# Mutating an antibody Fv against Salmonella SciE

The starting design is an antibody Fv, made of heavy chain (HC) and light chain (LC) variable domains, modelled against the SciE protein of Salmonella enterica I.

Target: MKKTDTLPATLSALLQEYSIAEGIQMAEQQVRENPAKALCRHSLFQLLCVAGDWSRALHQLQLCARMEANYTQEARLYRELVRCEMFRHTVFSG

Starting Fv: VH: QVQLVQSGAEVKKPGSSVKVSCKASGDSIRDLDISWVRQAPGQGLEWMGGITPVLGKANYAPKFQDTVTITADKSTNTVYMEMRSLRSEDTAVYYCASLSPTESDGELYVPWGQGTLVTVSS VL: QSALTQPASVSGSPGQSITISCTGTSSDIGDGNIISWYQQHPGKAPKLMIFDLKPFLSGVSNRFSGSKSGNTASLTISGLQVEDEADYYCSSEADDKPTAVFGGGTKLTVL

The predicted pose of the binder on its target:
């Protein structure tokens, strides 16, 4: 129980102790416990980006932007990046 | 997978009110934004308003600002749309929907309710 | 009324490509707006085909594509099939709050 309420402060610190999959599970738990806290969702967003789960990452970042205006520009930039990546995948993969 | 199940059809008189429910099955609605969209017979889609249930914050199209109230009950995974001062031109199918994708079982989808016919006549 | 203008109807033959336009103001079609396209067959609820200009969702054919130029968004359907005959609606949603607007709809006829 000694680490149930603590997610490491940085991605680097988290990767020293946990896999990406474990980090995502921990961040998901923090979001369940704090559903209106944008910082929790932003941490999940970052881990989903590392995992390459662009669709879930976009969804979490859009929720952040709806919760706090300071995430709006980051969300717009990420949408542009996702559009470019999905278009590239569709053209070259399929 | 989340489904949105709406309450049944209603027949109302002019001047009365209607309250339509939209229940999310499966996971909590706290990760969804729920909109209400209506469609009069032979007409197009019209956005009425939406709610972010985790924030309890609703937004409305200007046309509906004074007659529509959208609320969420997180304990029952249900969103409500109440429309007051009904007129015959409010006869329509009323949909609840998430207009943004959501995730269930590794797939993204956009749940729409089955629609609720509200008929307003004398 | 509707802030997004679509043609009332378009038509095409099987195998052809068609494009449906959706025009609004810069505040409706700008960078802070999520542009989507819905298909509706008679008696059915609308189905999302394009989210944020891309066929983002599983179960949607890659024959459907979206684009935007200036204040006009476009839906293109390539390799037109008879089952594509339906009503099509564009929508614009603000990215920072749940507000949206729909276009007036376009009836696609496949001849």
């Amino acid at each position: 129980m000694k680490k149930t309420d603590t997610l490491p402060a940085t991605l680097s610190a988290l990767l020293q102790e946990y896999s990406i999959a474990e980090g995502i599970q921990m961040a998901e738990q923090q979001v369940r416990e704090n559903p209106a806290k944008a910082l929790c969702r932003h941490s999940l967003f970052q881990l989903l980006c590392v995992a390459g789960d662009w669709s879930r990452a976009l969804h979490q970042l859009q929720l952040c932007a709806r919760m706090e205006a300071n995430y709006t520009q980051e969300a717009r930039l990420y949408r542009e990046l996702v559009r470019c990546e999905m278009f590239r995948h569709t053209v070259f993969s399929g | 997978q989340v489904q949105l199940v709406q309450s049944g059809a209603e027949v109302k008189k002019p001047g009365s009110s209607v309250k339509v429910s939209c229940k999310a099955s499966g996971d909590s609605i706290r990760d969804l934004d729920i909109s209400w969209v209506r469609q009069a017979p032979g007409q197009g889609l019209e956005w009425m308003g939406g709610i972010t249930p985790v924030l309890g914050k609703a937004n409305y199209a200007p046309k509906f600002q004074d007659t529509v109230t959208i609320t969420a009950d997180k304990s029952t995974n249900t969103v409500y749309m109440e429309m007051r001062s009904l007129r015959s031109e409010d006869t329509a199918v009323y949909y609840c929907a998430s207009l943004s994708p959501t995730e269930s079982d590794g797939e993204l989808y956009v749940p729409w309710g089955q629609g609720t016919l509200v008929t307003v006549s004398s | 009324q509707s802030a997004l203008t679509q043609p009332a109807s378009v038509s095409g033959s099987p195998g052809q490509s068609i494009t449906i336009s959706c025009t609004g103001t810069s505040s409706d079609i700008g960078d802070g707006n999520i542009i989507s396209w819905y298909q509706q067959h008679p008696g059915k609820a609308p189905k999302l085909m394009i989210f944020d200009l891309k066929p983002f969702l599983s179960g949607v054919s890659n024959r459907f594509s979206g684009s935007k130029s200036g204040n006009t968004a476009s839906l293109t359907i390539s390799g037109l099939q008879v089952e594509d005959e339906a009503d099509y609606y564009c929508s614009s949603e603000a990215d920072d709050k749940p507000t949206a607007v729909f276009g007036g709809g376009t009836k696609l006829t496949v001849l």

All structures and binding effects described here are computed, and none has been measured. Numbering is sequential along each chain. Antibody residues carry the prefix HC or LC, and unprefixed residues belong to the target.

The Fv sits on a largely helical, arginine-rich surface. CDR-H1 and CDR-H2 cover P35, A36, R41, H59 and M67, while LC aspartates pair with R76, R79 and R83. Both chains reach R66. Each round is compared with the reference, the best design so far.

## Round 1

HC D33E lengthens an acid that forms a salt bridge with R66, and LC G32Y replaces a glycine that only grazes R76. The pair is predicted to boost binding and becomes the reference.

HC E33 keeps the salt bridge, while LC Y32 packs against R76 and gains a backbone hydrogen bond with R79. HC L55 and LC P98 also settle against R66. Fuller packing around the arginines probably helps, although this round cannot separate the two mutations.

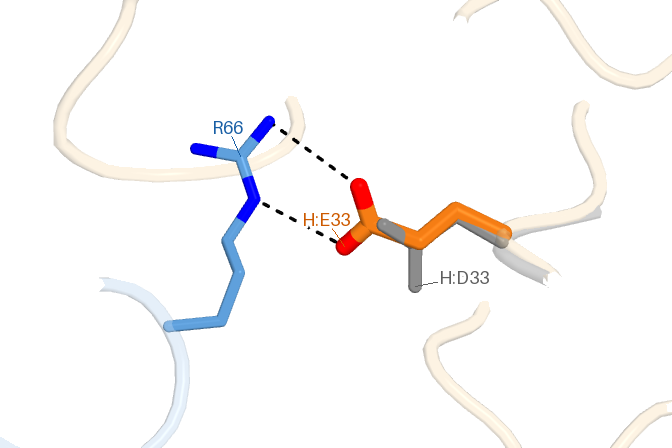
HC D33E beside R66, with the old side chain gray, the new one orange and target residues blue, as in all close-ups. Only one of the repeated predictions is pictured each time, with dashes for its possible hydrogen bonds; only those that persist from model to model count as bonds in the text.

## Round 2

LC Y32W, LC P55Y and LC P98W place large aromatics at positions touching R76 and R79, F87, and R66, respectively. Computed binding stays about level, so the reference stands.

The pose shifts, and LC Y55 lies against L58, V82 and M86. The tryptophans pack on the same arginines as their predecessors, but the hydrogen bond to R79 disappears. Gains and losses may cancel.

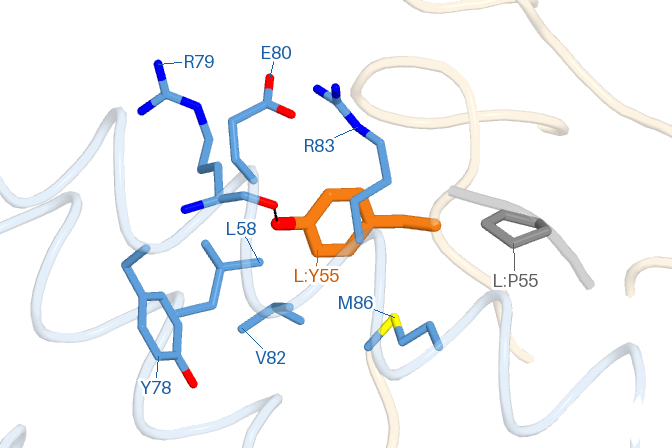
LC P55Y among L58, R79, V82, R83 and M86, with the old binder laid onto the new pose.

## Round 3

LC D31Y and LC D96S remove acids that barely reach R79 and R66, while LC Y32D replaces the ring resting on R76. The variant is predicted to bind far more weakly and is discarded.

No reliable pose emerges, so contacts cannot explain the drop or assign it to one mutation.

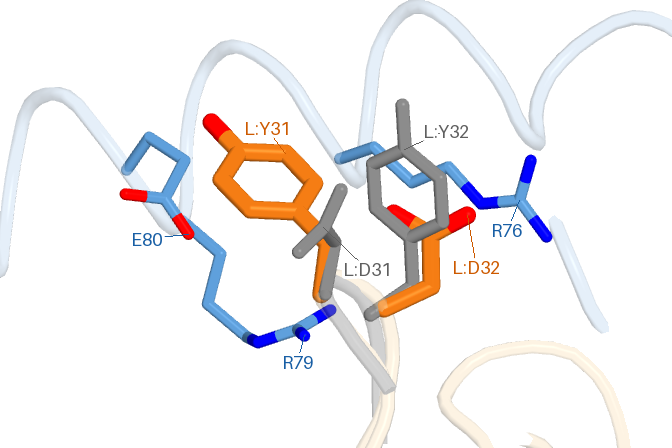
LC Y32D and LC D31Y near R76, R79 and E80, with the variant laid onto the earlier design's pose.

## Round 4

HC D31E extends the acid contacting R41 and H59. LC D52Y replaces the salt-bridge partner of R79 and R83, and LC L53M alters a residue with no steady contact. Expected affinity hardly moves, and the reference is kept.

HC E31 adds a hydrogen bond to Q60, and LC M53 brushes R83. LC Y52 packs on both arginines and hydrogen-bonds to E80, perhaps offsetting the lost charge pairing.

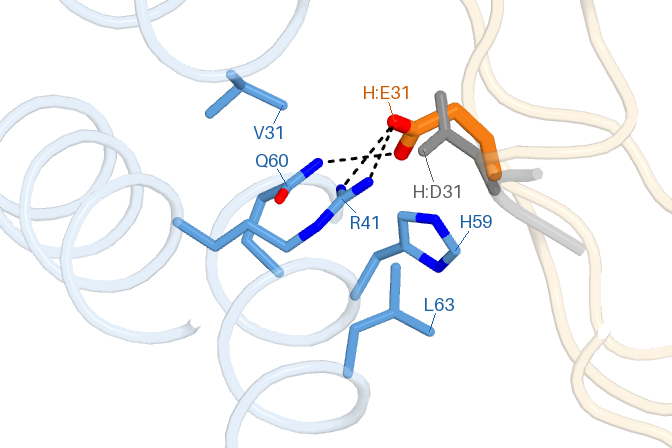
HC D31E with V31, R41, H59, Q60 and L63.

## Round 5

HC R30N changes a CDR-H1 arginine that rests on P35. This mutation is expected to enhance affinity and joins the reference.

The asparagine retains the P35 contact and adds a backbone hydrogen bond with R41. A shorter side chain without positive charge probably lets the loop sit more comfortably beside that arginine.

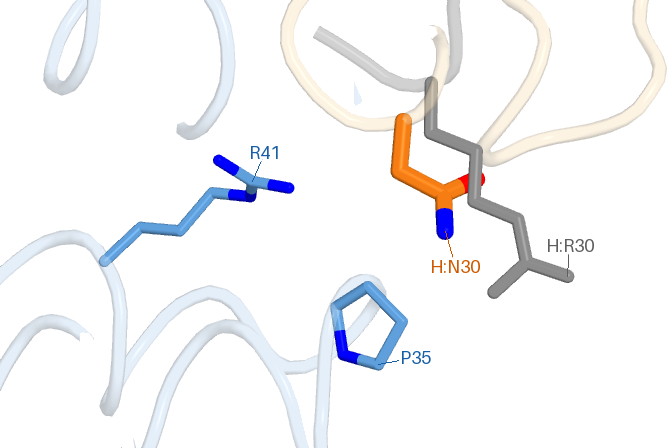
HC R30N beside P35 and R41.

## Round 6

HC D31N neutralizes the acid contacting R41 and H59, HC L55I reshapes a side chain lying on R66 and M67, and HC L108P replaces a leucine touching S55. Computed binding goes up, and all three are carried forward.

HC N31 trades the R41 salt bridge for a hydrogen bond, HC I55 keeps the same partners, and HC P108 makes no steady contact. Elsewhere, HC T52 meets R66 and LC D31 gains a backbone hydrogen bond with R83. HC E103 moves away from the like-charged D53, while LC E93 loses its R66 salt bridge. The gain may come from this overall resettling, and no single mutation can be credited.

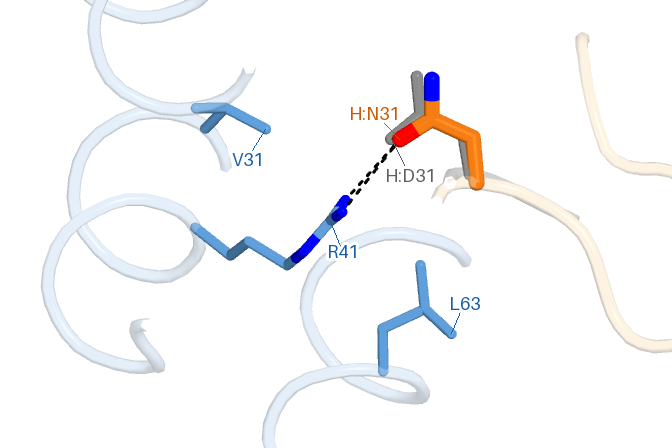
HC D31N with V31, R41 and L63.

## Round 7

LC D95Y replaces a CDR-L3 aspartate that packs and pairs with R76 and makes backbone hydrogen bonds with Q62 and R66. The mutant underperforms in silico and is set aside.

The tyrosine lies against Q62, A75 and R79, but keeps only the R66 hydrogen bond. LC D96 takes over the R76 salt bridge, apparently without making up the loss. A small acid seems to suit this pocket better than a ring.

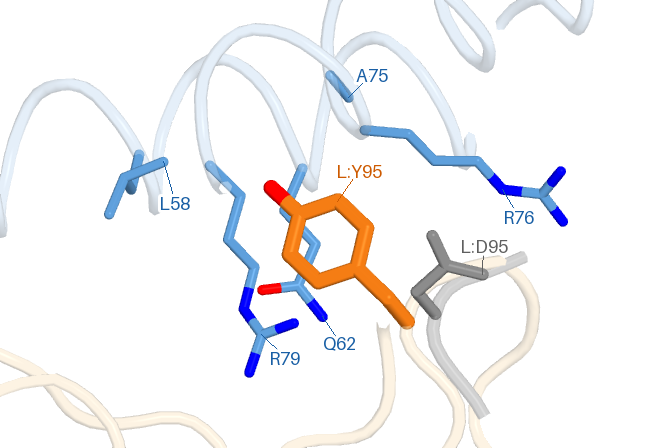
LC D95Y among L58, Q62, A75, R76 and R79.

## Round 8

LC P98E puts an acid in place of a proline that packs on R66. Predicted binding is essentially unchanged, as is the reference.

The glutamate finds no steady partner, and LC D95 loses its hydrogen bond to Q62. The proline contact appears dispensable, and an acid near an arginine does not necessarily pair with it.

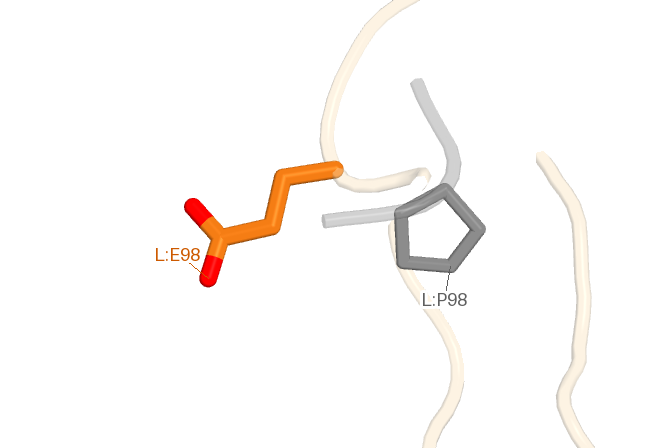
LC P98E, with the old binder laid onto the new pose and no target residue close enough to draw.

## Round 9

HC T52I changes a threonine packed on R66, and LC K97E reverses the charge of a lysine that skims the same arginine. Together they are expected to reduce affinity, and neither is kept.

HC I52 still touches R66, which gains backbone hydrogen bonds with LC E97 and LC A94 and a salt bridge with LC E93. However, HC I55 and LC P98 no longer pack against it. The new polar contacts may not repay the disturbed packing.

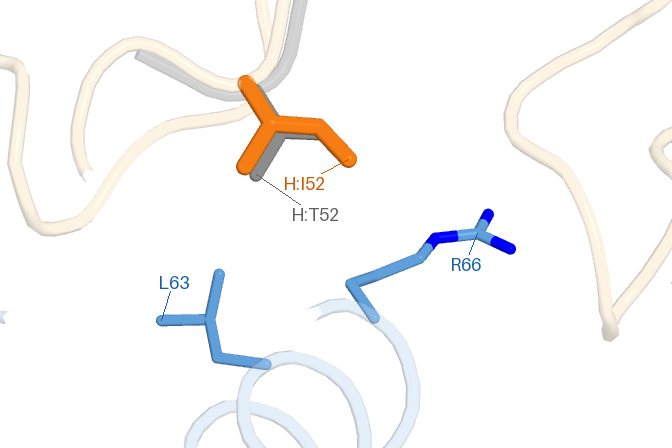
HC T52I beside L63 and R66.

## Round 10

HC E33D restores the starting aspartate where glutamate now touches L63 and pairs with R66. Computed binding goes down, so the glutamate stays.

The salt bridge survives, but the L63 contact is lost, and HC T52 and HC I55 come off R66. Because the charge is the same, this single mutation suggests that the extra methylene matters, probably by reaching L63 and positioning R66 for its neighbours.

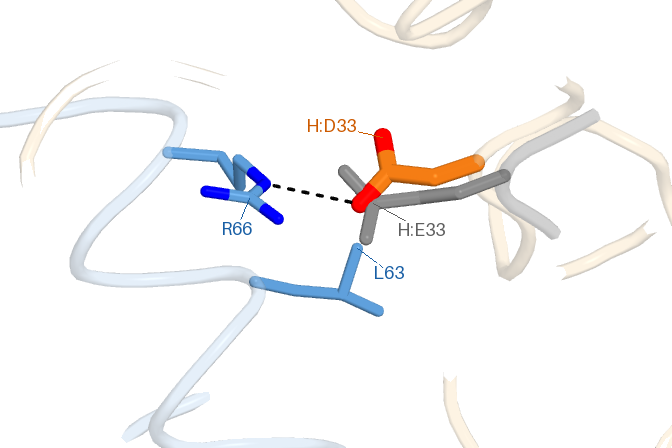
HC E33D beside L63 and R66.

## Round 11

HC V54W enlarges a valine nestled against P35, A36 and M67, and HC T102N changes a residue at the fringe of H59. This variant is predicted to bind much more weakly and is dropped.

The tryptophan keeps the valine's partners, but the pose shifts, and HC N30 and HC N31 lose their hydrogen bonds with R41 and H59. HC N102 has no steady contact. The bulky ring may pry CDR-H1 away, although it is not tested alone.

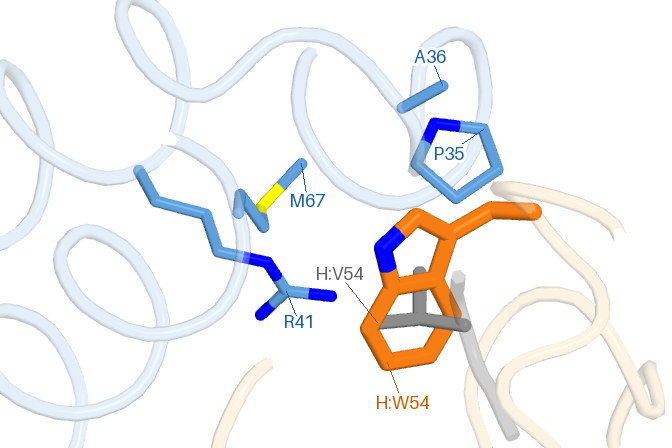
HC V54W with P35, A36, R41 and M67.

## Round 12

LC Y32E exchanges the ring packed on R76 for an acid. The mutant performs about equally in silico and does not displace the reference.

Both LC E32 and LC D96 form salt bridges with R76, while HC E103 approaches D53. Charge pairing can apparently stand in for aromatic packing here.

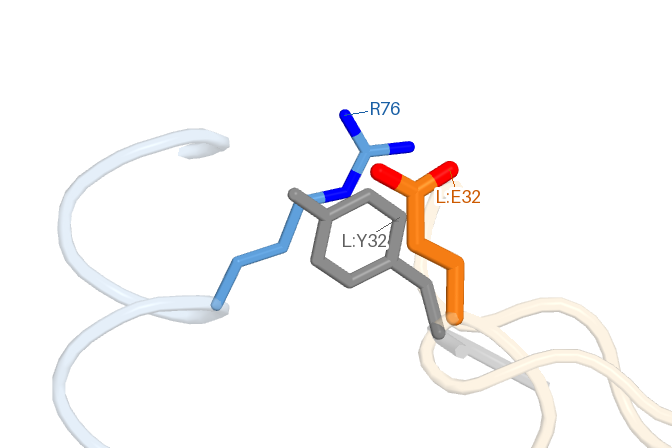
LC Y32E beside R76.

## Round 13

HC N31D, HC I55L and LC Y32G restore starting residues at positions contacting R41 and H59, R66 and M67, and R76, respectively. The combination is predicted to diminish binding sharply, and the reference is retained.

HC D31 regains its salt bridge and HC L55 keeps its partners, but LC G32 scarcely reaches the target. Packing of HC T52 on R66 and HC V54 on M67 is lost, as is the LC D31 hydrogen bond to R83. Additional salt bridges from LC E93 and LC D95 seem unable to offset the looser fit. Each reversion's share is unknown.

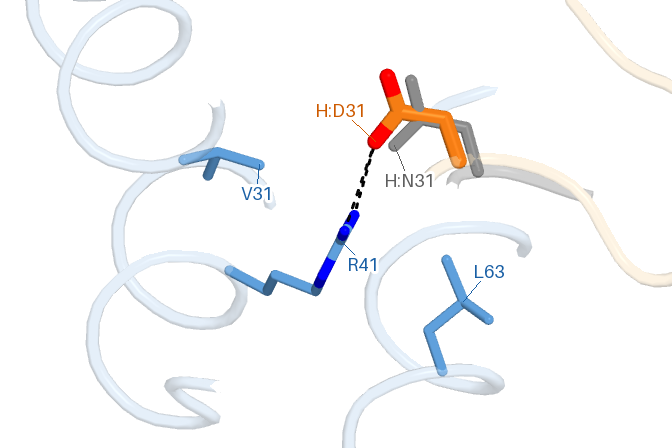
HC N31D with V31, R41 and L63.

## Round 14

HC I29L alters a residue without steady target contact, and HC N30D acidifies the one touching P35 and R41. Computed binding holds steady, and neither mutation is adopted.

HC L29 stays out of contact, and HC D30 reproduces the asparagine's interactions. This fits the idea that position 30 benefits from being small and not positive, with little to gain from negative charge.

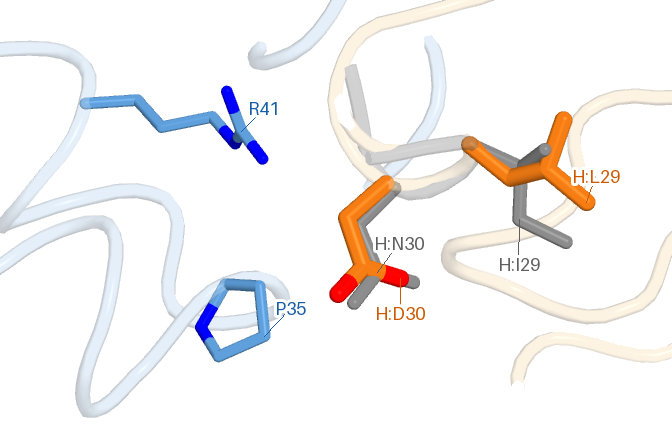
HC N30D and HC I29L near P35 and R41.

## Round 15

LC D31L puts a hydrophobic side chain on a residue that has a backbone hydrogen bond with R83. No real change in affinity is expected, so the reference remains.

The bond persists with leucine, suggesting that it does not depend on the acidic side chain.

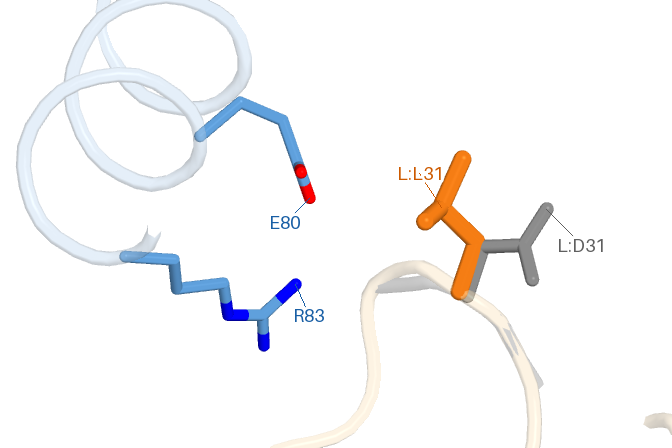
LC D31L near E80 and R83.

## Round 16

HC S104K adds positive charge at a CDR-H3 position with no steady target contact. The mutant is predicted to bind about as tightly as the reference and is not taken forward.

The lysine also finds no partner, which probably explains the indifference.

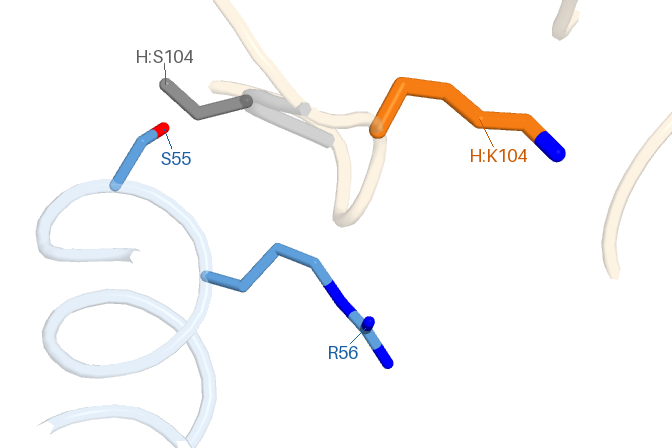
HC S104K near S55 and R56.

## Round 17

HC D105N, HC V110D and LC A94P all change residues that lack steady target contacts. Computed binding is much the same, and the reference holds.

None of the new residues engages the target. LC D95 loses its R66 hydrogen bond and R76 packing but keeps its salt bridge, which may be its more important contribution.

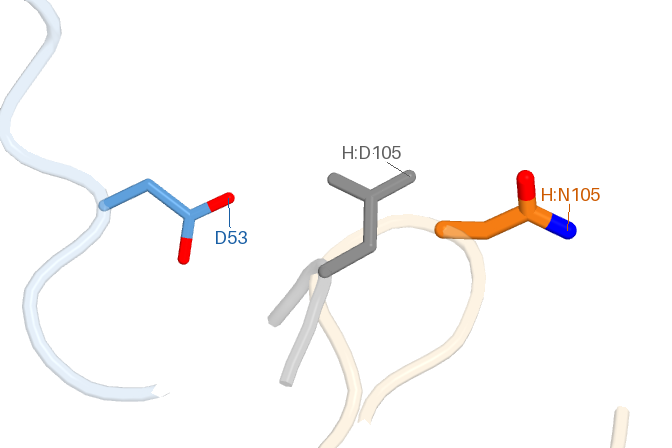
HC D105N near D53.

## The final design

The best design is the reference from round 6, carrying HC R30N, HC D31N, HC D33E, HC L55I, HC L108P and LC G32Y. It is predicted to bind far more tightly than the starting Fv, and its interface is modelled with confidence.

Final Fv: VH: QVQLVQSGAEVKKPGSSVKVSCKASGDSINNLEISWVRQAPGQGLEWMGGITPVIGKANYAPKFQDTVTITADKSTNTVYMEMRSLRSEDTAVYYCASLSPTESDGEPYVPWGQGTLVTVSS VL: QSALTQPASVSGSPGQSITISCTGTSSDIGDYNIISWYQQHPGKAPKLMIFDLKPFLSGVSNRFSGSKSGNTASLTISGLQVEDEADYYCSSEADDKPTAVFGGGTKLTVL

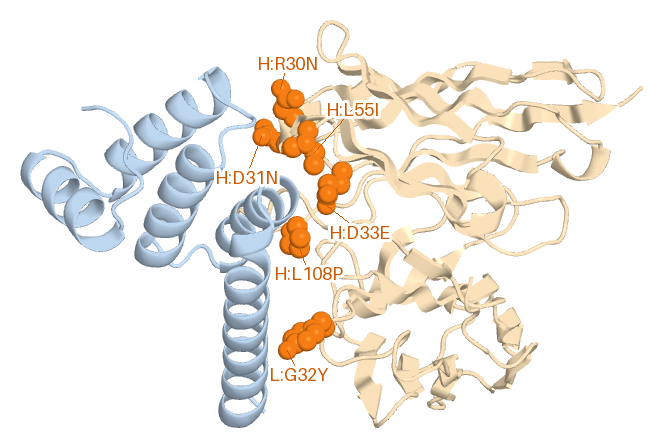
The whole final complex, with the target pale blue, the binder pale orange and side chains that differ from the start as orange spheres.

## What the predictions favor

Around R66, the predictions favor glutamate at HC 33, long enough to touch L63 as it forms the salt bridge. Compact HC T52, HC V54 and HC I55 complete the packing across R66, M67, P35 and A36. Beside R41 and H59, they favor a small polar or acidic residue at HC 30 and a hydrogen-bonding one at HC 31, with asparagine filling both places in the best design.

On the light chain, they favor aspartate at LC 95 and a side chain at LC 32 that reaches R76, whether tyrosine or glutamate. LC D52 pairs with R79 and R83, though tyrosine is tolerated there in combination. LC 31, LC 98 and the non-contacting CDR-H3 positions tested offer little gain.

The choices to avoid are arginine at HC 30, aspartate at HC 33 and tyrosine at LC 95. Tryptophan at HC 54 and glycine or aspartate at LC 32 are suspect, though judged only alongside other mutations. Despite this surface's many arginines, the predictions favor close packing around them over simply adding salt bridges.